# Fitting a helical minibinder to a DUF7704 protein

The target is a DUF7704 domain-containing protein from Pleosporales: MAPPNTPFIYILWHLYLEPVFALGGVYRLHFNPESYFDFMPSTSGYSASSQIVCDQLAAAYIFFAFTEGVLLRVVDDKRTWRWILFGLLLCDLGHCYAAWCEMGYRIFGPEGWGGKDGVTNSLNVLPVLIRTGYLLGIGVPEGETKRRA

The starting design is a 74-residue minibinder: HLSKREQKIILGIRAFVAAVAVDIHADMLDSALKKAKNGEGDPDEVEAEIEENIKEIEKNIKLIIELISEQAAL

Modelled complex:
Amino acid sequence: MAPPNTPFIYILWHLYLEPVFALGGVYRLHFNPESYFDFMPSTSGYSASSQIVCDQLAAAYIFFAFTEGVLLRVVDDKRTWRWILFGLLLCDLGHCYAAWCEMGYRIFGPEGWGGKDGVTNSLNVLPVLIRTGYLLGIGVPEGETKRRA
Amino acid sequence: HLSKREQKIILGIRAFVAAVAVDIHADMLDSALKKAKNGEGDPDEVEAEIEENIKEIEKNIKLIIELISEQAAL
């Protein structure tokens, strides 16, 4: 079970929405990899010679879906949730860094974005905001340590 | 017979699977819409593909709503 009194936004995103999207990503990466690149910077594109990398990313997405859909559901400890979300945040930051390497300084100037770059950048930033919110305790019960009677 | 807890779990799993099906059919719909926009393939076959995927998305969304409602009633 999720920790008691966890705000709904963290439950909805991590336990429901993101695991579904991760499995949708697995489908795209293996069966329709060109469509996955709709979510990548507009300067990037699919190459059949890189399919092995797409499949390895899909495998990582399976682990991601398990971590959120199963592992976070059986954990009711706030400290463990924080560690897991921190690990997920590091992954998000890695994706943001990869987008920076691809786009360069254009990532900071919306006027330099192609049509799909807005969607791509939003999808990279949204999880960062949600996970950081949890780690900063936004809406999360701080909880006093139970006092011994 | 299944317990109420087991029934809730099964309904939840079915709803999750339906949600993944929605995402997959959304991807297939996007691919078909791109074919239509680019004038690729047989127009009648592409139009039928678009209609089929919309129908599957609607079907699965209705199924998700039904399953969640049924789960909540337990």
């Amino acid at each position: 079970m999720a920790p008691p009194n966890t705000p709904f936004i963290y439950i909805l995103w991590h336990l429901y929405l993101e695991p579904v999207f991760a499995l949708g990503g697995v489908y795209r990466l293996h069966f329709n990899p060109e469509s996955y690149f709709d979510f990548m910077p507009s300067t990037s594109g699919y190459s059949a010679s890189s399919q092995i990398v797409c499949d390895q990313l899909a495998a990582a997405y399976i682990f991601f879906a398990f971590t959120e859909g199963v592992l976070l559901r059986v954990v009711d400890d706030k400290r463990t949730w924080r560690w897991i979300l921190f690990g997920l945040l590091l992954c998000d930051l890695g994706h943001c860094y990869a987008a920076w390497c691809e786009m360069g300084y254009r990532i900071f100037g919306p006027e330099g974005w192609g049509g799909k770059d807005g969607v791509t950048n939003s999808l990279n930033v949204l999880p960062v905001l949600i996970r950081t919110g949890y780690l900063l305790g936004i809406g999360v019960p701080e909880g006093e340590t139970k006092r011994r009677a | 017979h299944l317990s109420k807890r087991e029934q809730k779990i099964i309904l939840g799993i079915r709803a999750f699977v339906a949600a993944v099906a929605v995402d997959i059919h959304a991807d297939m719909l996007d691919s078909a819409l791109k074919k239509a926009k680019n004038g690729e393939g047989d127009p009648d076959e592409v139009e039928a593909e678009i209609e089929e995927n919309i129908k599957e998305i609607e079907k699965n969304i209705k199924l998700i709503i039904e399953l969640i409602s049924e789960q909540a009633a337990l």

The site is mostly helical. Target residues Pro19, Val20 and Leu23 form a hydrophobic patch, covered by Phe16, Ala19 and Val20 on the binder's first helix. Farther along, binder Ile24 rests against target Tyr27, and binder Asp23 and Asp27 form salt bridges with target Arg28, near a polar edge formed by target Asn32 and Ser35.

All structures and binding effects here are computed rather than measured, so they may be mistaken. Each trial mutates the parent, the best binder so far, and is compared with it.

## The hydrophobic patch

Trial 1 changes phenylalanine 16 to leucine, isoleucine 24 to leucine and serine 31 to tyrosine. Together they are predicted to destabilize the complex. In the parent, these positions meet the target's hydrophobic patch, Tyr27 and Asn32, respectively. The variant cannot be placed reliably on the target, so its contacts are unknown, and no single mutation can be blamed.

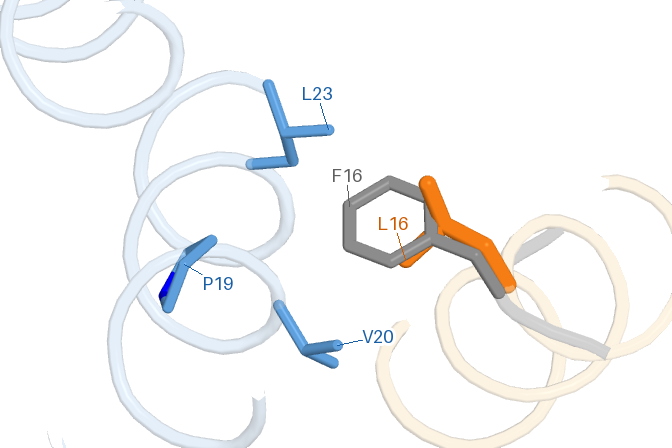
Phenylalanine 16 to leucine, overlaid on the parent's pose, with the old side chain gray, the new one orange and target Pro19, Val20 and Leu23 blue. Here and below, any dashes link polar atoms that lie close in one sampled model; a bond that most other predictions lack is treated as absent in the text.

Trial 2 changes phenylalanine 16 to isoleucine, which is predicted to stabilize the complex. Ile16 keeps target Pro19 and Val20 but exchanges Leu23 for Gly69. Elsewhere, binder Lys8 reaches target Met1 and binder Ile13 reaches target Val70, while binder Ser31 loses its hydrogen bond to target Asn32. A side chain smaller than the ring may let the helix settle closer. This variant becomes the parent.

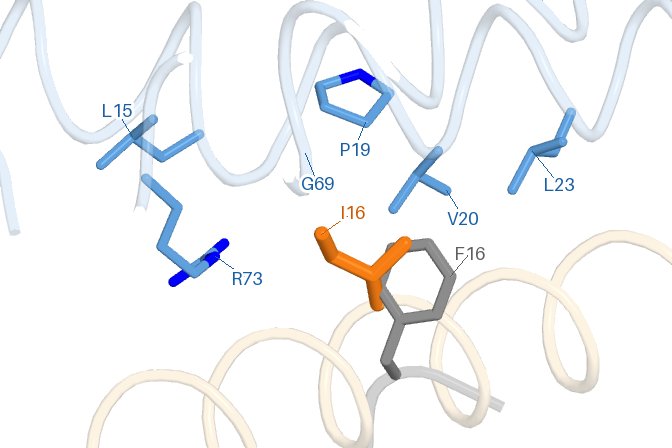
Phenylalanine 16 to isoleucine, with target Pro19, Val20, Leu23 and Gly69.

## Either side of the patch

In trial 3, aspartate 23 to phenylalanine is predicted to destabilize the complex strongly. The parent's carboxylate pairs with the positive charge of target Arg28. A phenyl ring cannot make that salt bridge and needs more room, which may be why no dependable binding arrangement emerges.

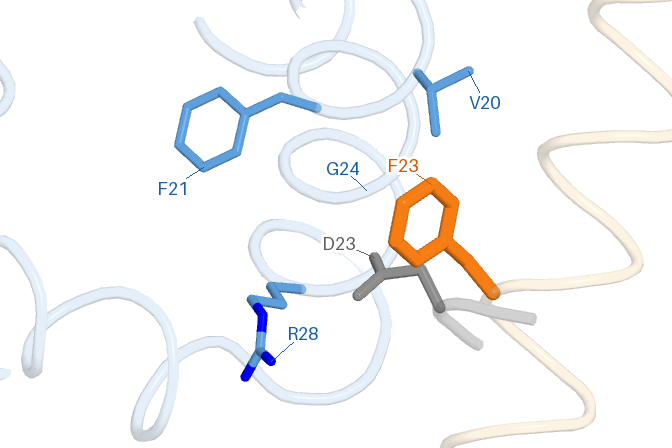
Aspartate 23 to phenylalanine, with target Val20, Phe21, Gly24 and Arg28.

Trial 4 combines isoleucine 9 to glutamine with serine 31 to alanine, and the predicted destabilization is large. Binder Ile9 lies against target Arg73 and Val74, whereas binder Ser31 only grazes target Asn32. Losing the nonpolar packing of Ile9 seems the likelier cause, but the mutations come together and the variant's placement is uncertain.

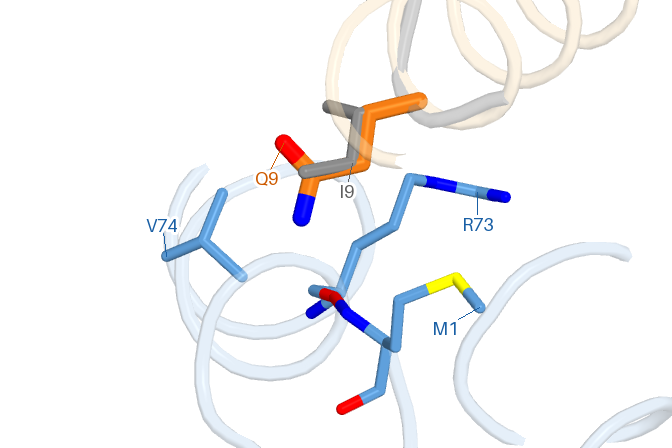
Isoleucine 9 to glutamine, overlaid on the parent's pose beside target Met1, Arg73 and Val74.

Trial 5 changes aspartate 23 to proline, methionine 28 to glutamate and isoleucine 68 to leucine. The set is predicted to destabilize the complex severely. In the parent, Asp23 pairs with target Arg28, Met28 brushes target Tyr27, and Ile68 leans on target Tyr16. The new contacts are unresolved, but proline is a plausible culprit, since it removes the charge and tends to disrupt a helix.

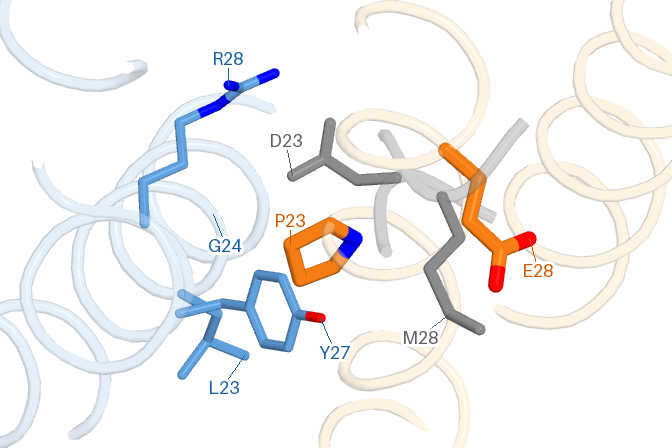
Aspartate 23 to proline and methionine 28 to glutamate, with target Leu23, Tyr27 and Arg28.

## The target's tyrosines

Trial 6 pairs isoleucine 24 to alanine with glutamine 71 to proline. A much less stable complex is predicted, with no clear docking position. Alanine shortens the side chain that meets target Tyr27. Proline removes the amide that hydrogen-bonds to target Tyr16 and may distort the binder's second helix. Either could account for the loss.

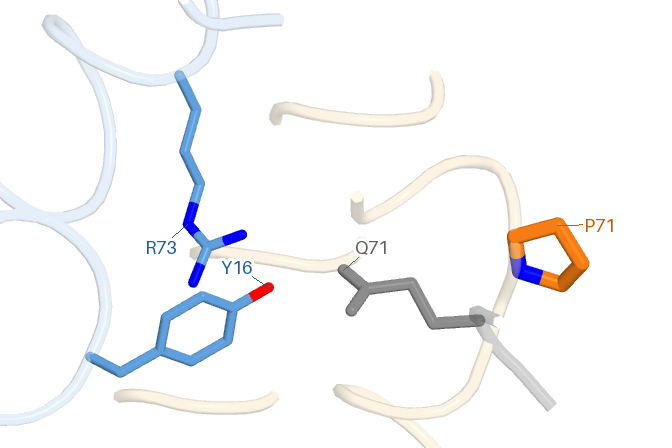
Glutamine 71 to proline, with target Tyr16 and Arg73.

Trial 7 makes isoleucine 24 to alanine on its own, and this is predicted to destabilize the complex sharply. Isoleucine offers a broad nonpolar surface to target Tyr27, and a methyl group is probably too short to replace it. Although the new geometry is uncertain, this mutation is costly even without the proline.

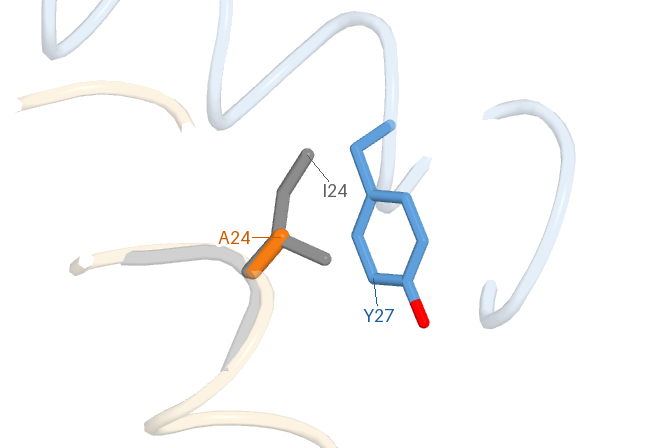
Isoleucine 24 to alanine, overlaid on the parent's pose beside target Tyr27.

Glutamine 71 to tyrosine, in trial 8, is predicted to destabilize the complex greatly. The parent's flexible glutamine hydrogen-bonds to target Tyr16. A rigid ring may not fit in its place, though without a trustworthy model of the bound variant this remains a guess.

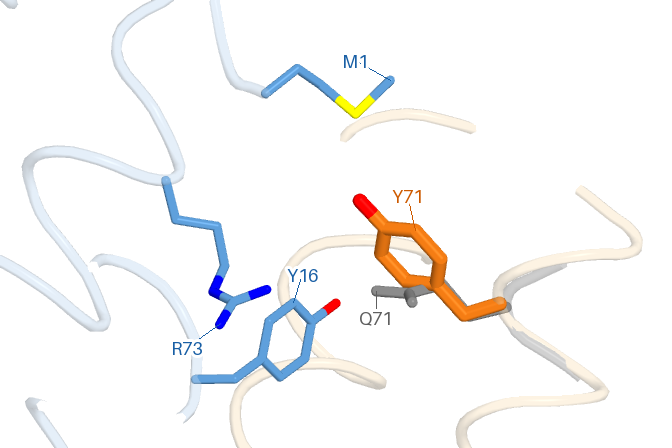
Glutamine 71 to tyrosine, overlaid on the parent's pose beside target Met1, Tyr16 and Arg73.

## From the patch toward target Arg73 and Asp76

Trial 9 changes isoleucine 16 to threonine, valine 20 to alanine and isoleucine 68 to leucine. The combination is predicted to stabilize the complex. Binder Thr16 still touches target Pro19, gives up target Val20 and Gly69, and adds hydrogen bonds to the target's Leu15 backbone and Arg73. Threonine is branched like isoleucine, but its hydroxyl appears to suit the polar groups bordering the patch. Binder Ala20 keeps target Leu23 while releasing target Val20, and binder Leu68 stays on target Tyr16.

Other contacts shift too. Binder Arg5 gains a salt bridge to target Asp76, the backbone of binder Gly12 hydrogen-bonds to target Arg73, and binder Met28 settles against target Tyr27. Binder Ala19 eases off target Val20, and binder Gln71 loses its bond to target Tyr16. None of the three mutations can be credited alone, and all pass into the new parent.

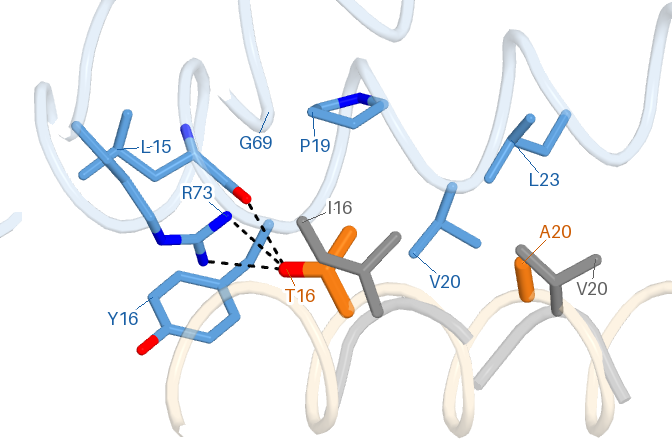
Isoleucine 16 to threonine and valine 20 to alanine, with target Leu15, Pro19, Val20, Leu23 and Arg73.

Trial 10 brings arginine 5 to leucine, lysine 8 to methionine and alanine 20 to glutamine. The prediction is heavy destabilization. Leucine cannot reproduce arginine's salt bridge to target Asp76 or its hydrogen bond to the backbone of target Val74. Methionine alters the contact with target Met1, and glutamine puts a longer, polar group where alanine meets target Leu23. With the variant's position unsettled, these effects cannot be separated.

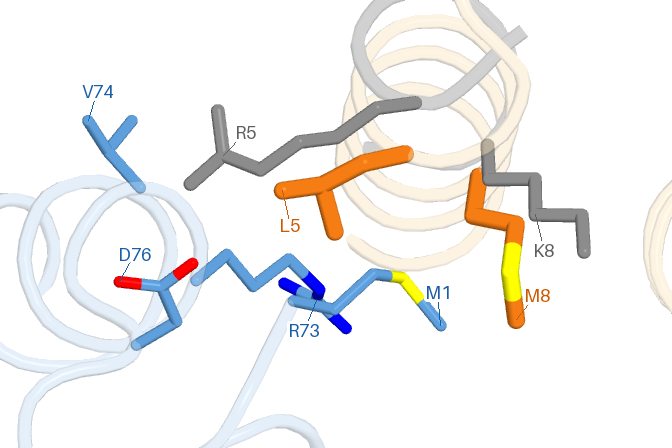
Arginine 5 to leucine and lysine 8 to methionine, overlaid on the parent's pose beside target Met1, Val74 and Asp76.

In trial 11, arginine 5 to lysine leaves the predicted stability essentially unchanged. Lysine keeps the salt bridge to target Asp76, loses the backbone bond to target Val74 and picks up contact with target Met1. This suggests that either positive side chain can serve here. The parent retains Arg5.

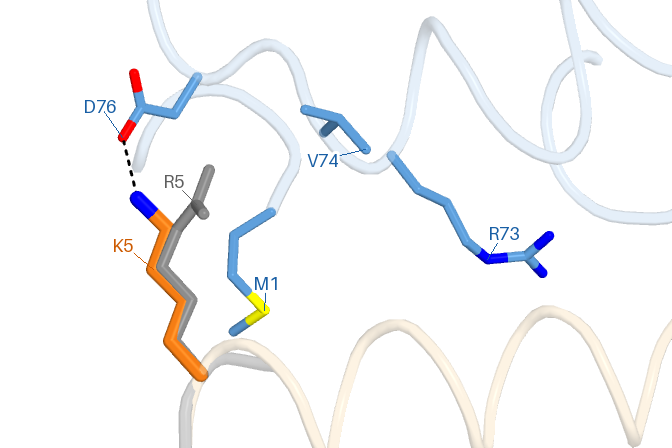
Arginine 5 to lysine, with target Met1, Val74 and Asp76.

## The middle of the helix and the polar edge

Trial 12 changes aspartate 23 to tyrosine and is predicted to destabilize the complex drastically. As with phenylalanine, no convincing bound arrangement appears. Tyrosine's hydroxyl can form hydrogen bonds, but a bulky neutral ring seems a poor substitute for the carboxylate facing target Arg28.

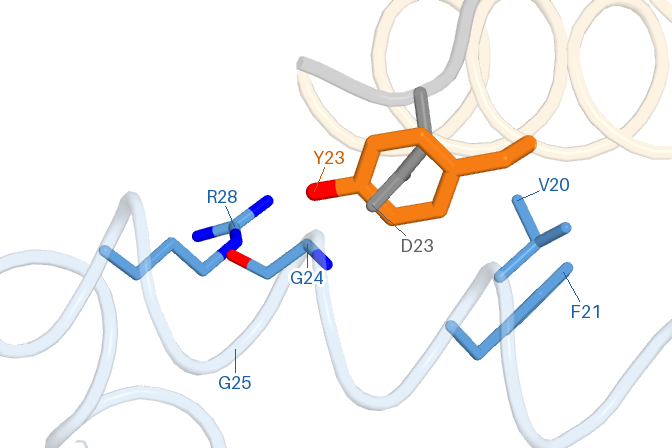
Aspartate 23 to tyrosine, with target Val20, Phe21, Gly24 and Arg28.

Trial 13 joins alanine 19 to glycine with serine 31 to threonine, a pair predicted to stabilize the complex. Binder Gly19 skims target Val20 just as alanine does, and binder Thr31 hydrogen-bonds to target Asn32, as Ser31 again does in this parent. Binder Asp27 gains packing against target Tyr27, but the contacts at the mutated positions do not explain the improvement. Both mutations are carried forward.

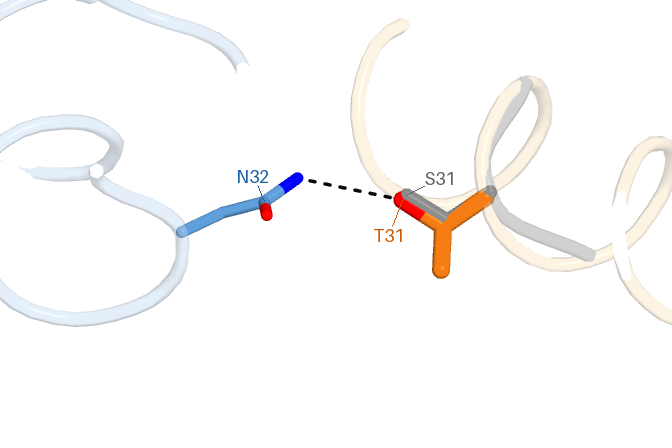
Serine 31 to threonine, with target Asn32.

For trial 14, glycine 19 to glutamate and methionine 28 to tryptophan, a large destabilization is predicted. Glutamate introduces a charge near the nonpolar target Val20, while tryptophan replaces a flexible chain against target Tyr27 with a wide, rigid ring. Either might prevent a close approach, though the variant's contacts cannot be read with confidence.

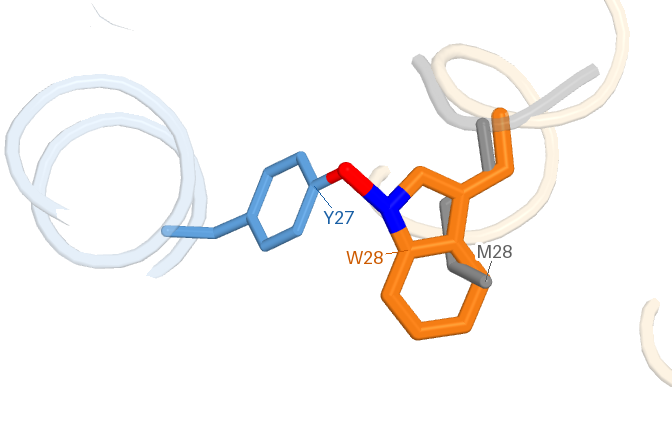
Methionine 28 to tryptophan, with target Tyr27.

Trial 15 changes aspartate 27 to asparagine and glutamine 71 to valine. These are predicted to destabilize the complex strongly, leaving its geometry undefined. Binder Asp27 lies against target Tyr27 and Arg28, forms a salt bridge with that arginine, and hydrogen-bonds to target Asn32 and Ser35. Binder Gln71 now hardly reaches target Tyr16. The lost charge is a natural suspect, but trial 8 shows that position 71 can also be sensitive.

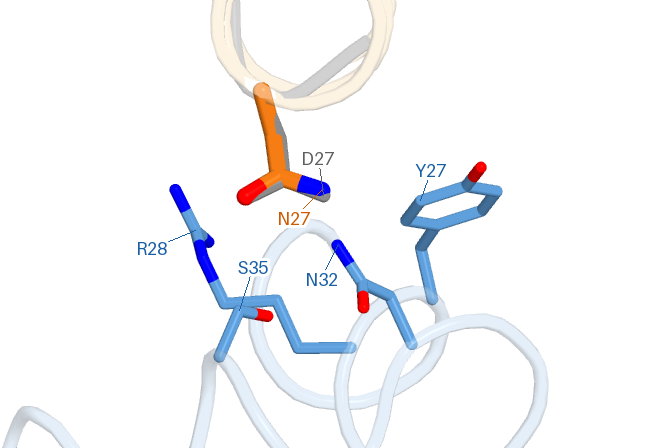
Aspartate 27 to asparagine, with target Tyr27, Arg28, Asn32 and Ser35.

## Along the binding face of the first helix

In trial 16, isoleucine 13 to tryptophan and aspartate 23 to serine are predicted to destabilize the complex. Binder Trp13 keeps target Val70 but trades Arg73 for Gly69. Binder Ser23 makes a hydrogen bond to target Arg28 in place of the salt bridge. That remaining link may explain why the loss is milder than with aromatic residues at position 23, although the tryptophan clouds the comparison.

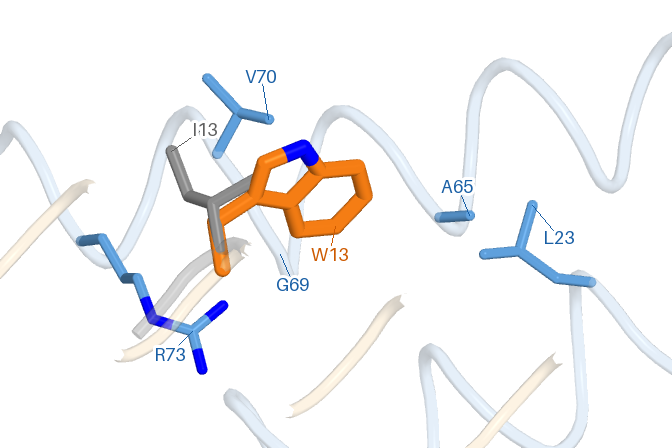
Isoleucine 13 to tryptophan, with target Gly69, Val70 and Arg73.

Trial 17 combines glycine 12 to tryptophan with isoleucine 13 to aspartate, for a steep drop in predicted stability. In the parent, the Gly12 backbone hydrogen-bonds to target Arg73, and Ile13 nestles against target Val70 and Arg73. The variant has no reliable fit, perhaps because tryptophan obstructs that close approach or because aspartate puts a charge into nonpolar packing.

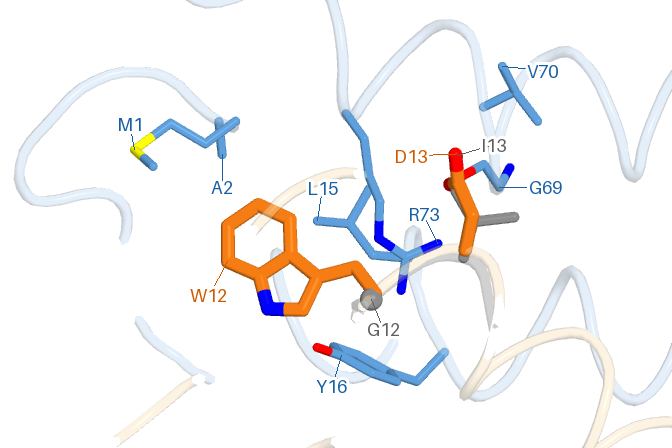
Glycine 12 to tryptophan and isoleucine 13 to aspartate, overlaid on the parent's pose beside target Tyr16, Val70 and Arg73.

Alanine 20 to glutamate, in trial 18, is predicted to destabilize the complex severely. Both alanine and the earlier valine sit against target Leu23. Where glutamate would lie is unclear, but burying a longer, charged side chain against leucine is likely to be costly.

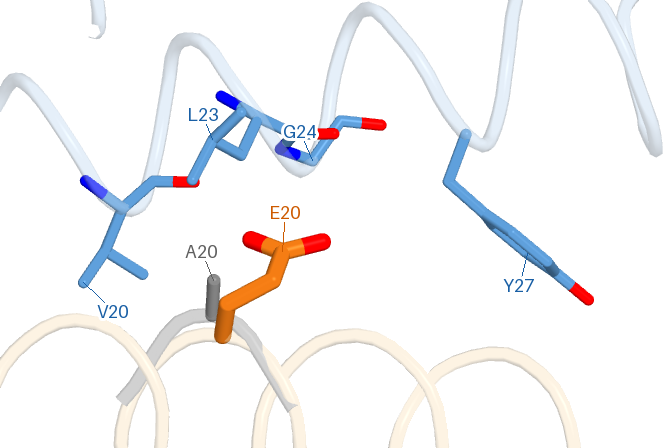
Alanine 20 to glutamate, with target Val20, Leu23, Gly24 and Tyr27.

Trial 19 changes alanine 15 to arginine, glycine 19 to aspartate and isoleucine 24 to alanine. The complex is predicted to be far less stable, with no well-defined arrangement. Binder Ala15 and Gly19 only brush target Tyr16 and Val20, respectively, while binder Ile24 supports target Tyr27. Shortening Ile24 is already damaging alone in trial 7, so this result says little about the added charges.

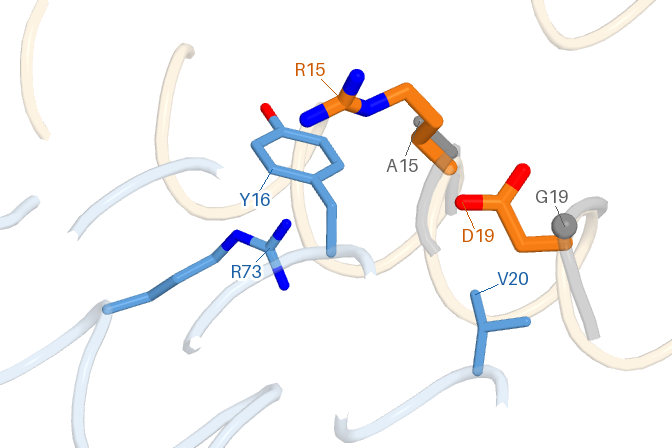
Glycine 19 to aspartate and alanine 15 to arginine, overlaid on the parent's pose beside target Tyr16, Val20 and Arg73.

## The whole interface

The best design overall comes from trial 13: HLSKREQKIILGIRATVAGAAVDIHADMLDTALKKAKNGEGDPDEVEAEIEENIKEIEKNIKLIIELLSEQAAL

It differs from the start at Thr16, Gly19, Ala20, Thr31 and Leu68. Its interface is modelled with confidence, and the complex is predicted to be much more stable than the starting one.

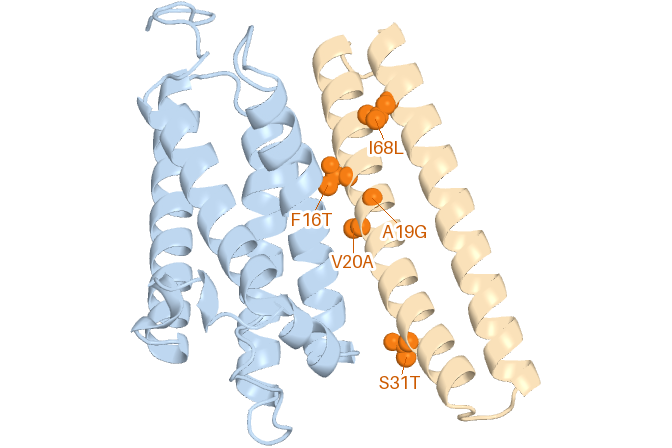
The final complex, with the target pale blue, the binder pale orange and side chains that differ from the start as orange spheres.

The predictions favor a helix with compact side chains over the hydrophobic patch. Binder Thr16 combines packing on target Pro19 with nearby hydrogen bonds, Gly19 and Ala20 keep the binder's surface low, and the backbone of binder Gly12 meets target Arg73. Larger nonpolar binder residues flank this stretch: Ile9 and Ile13 against target Val74 and Val70, Ile24 and Met28 against target Tyr27, and Leu68 against target Tyr16.

They also favor complementary charges toward both ends: arginine or lysine at binder position 5 for target Asp76, and aspartates at binder positions 23 and 27 for target Arg28. A small hydroxyl-bearing residue at binder position 31 suits target Asn32.

The clearest things to avoid, each predicted to be damaging alone, are aromatic rings at binder position 23, glutamate at 20, alanine at 24 and tyrosine at 71. Prolines in the helices, bulk at 12 and acidic residues at 13 or 19 also look unfavorable, though that evidence comes only from combined mutations.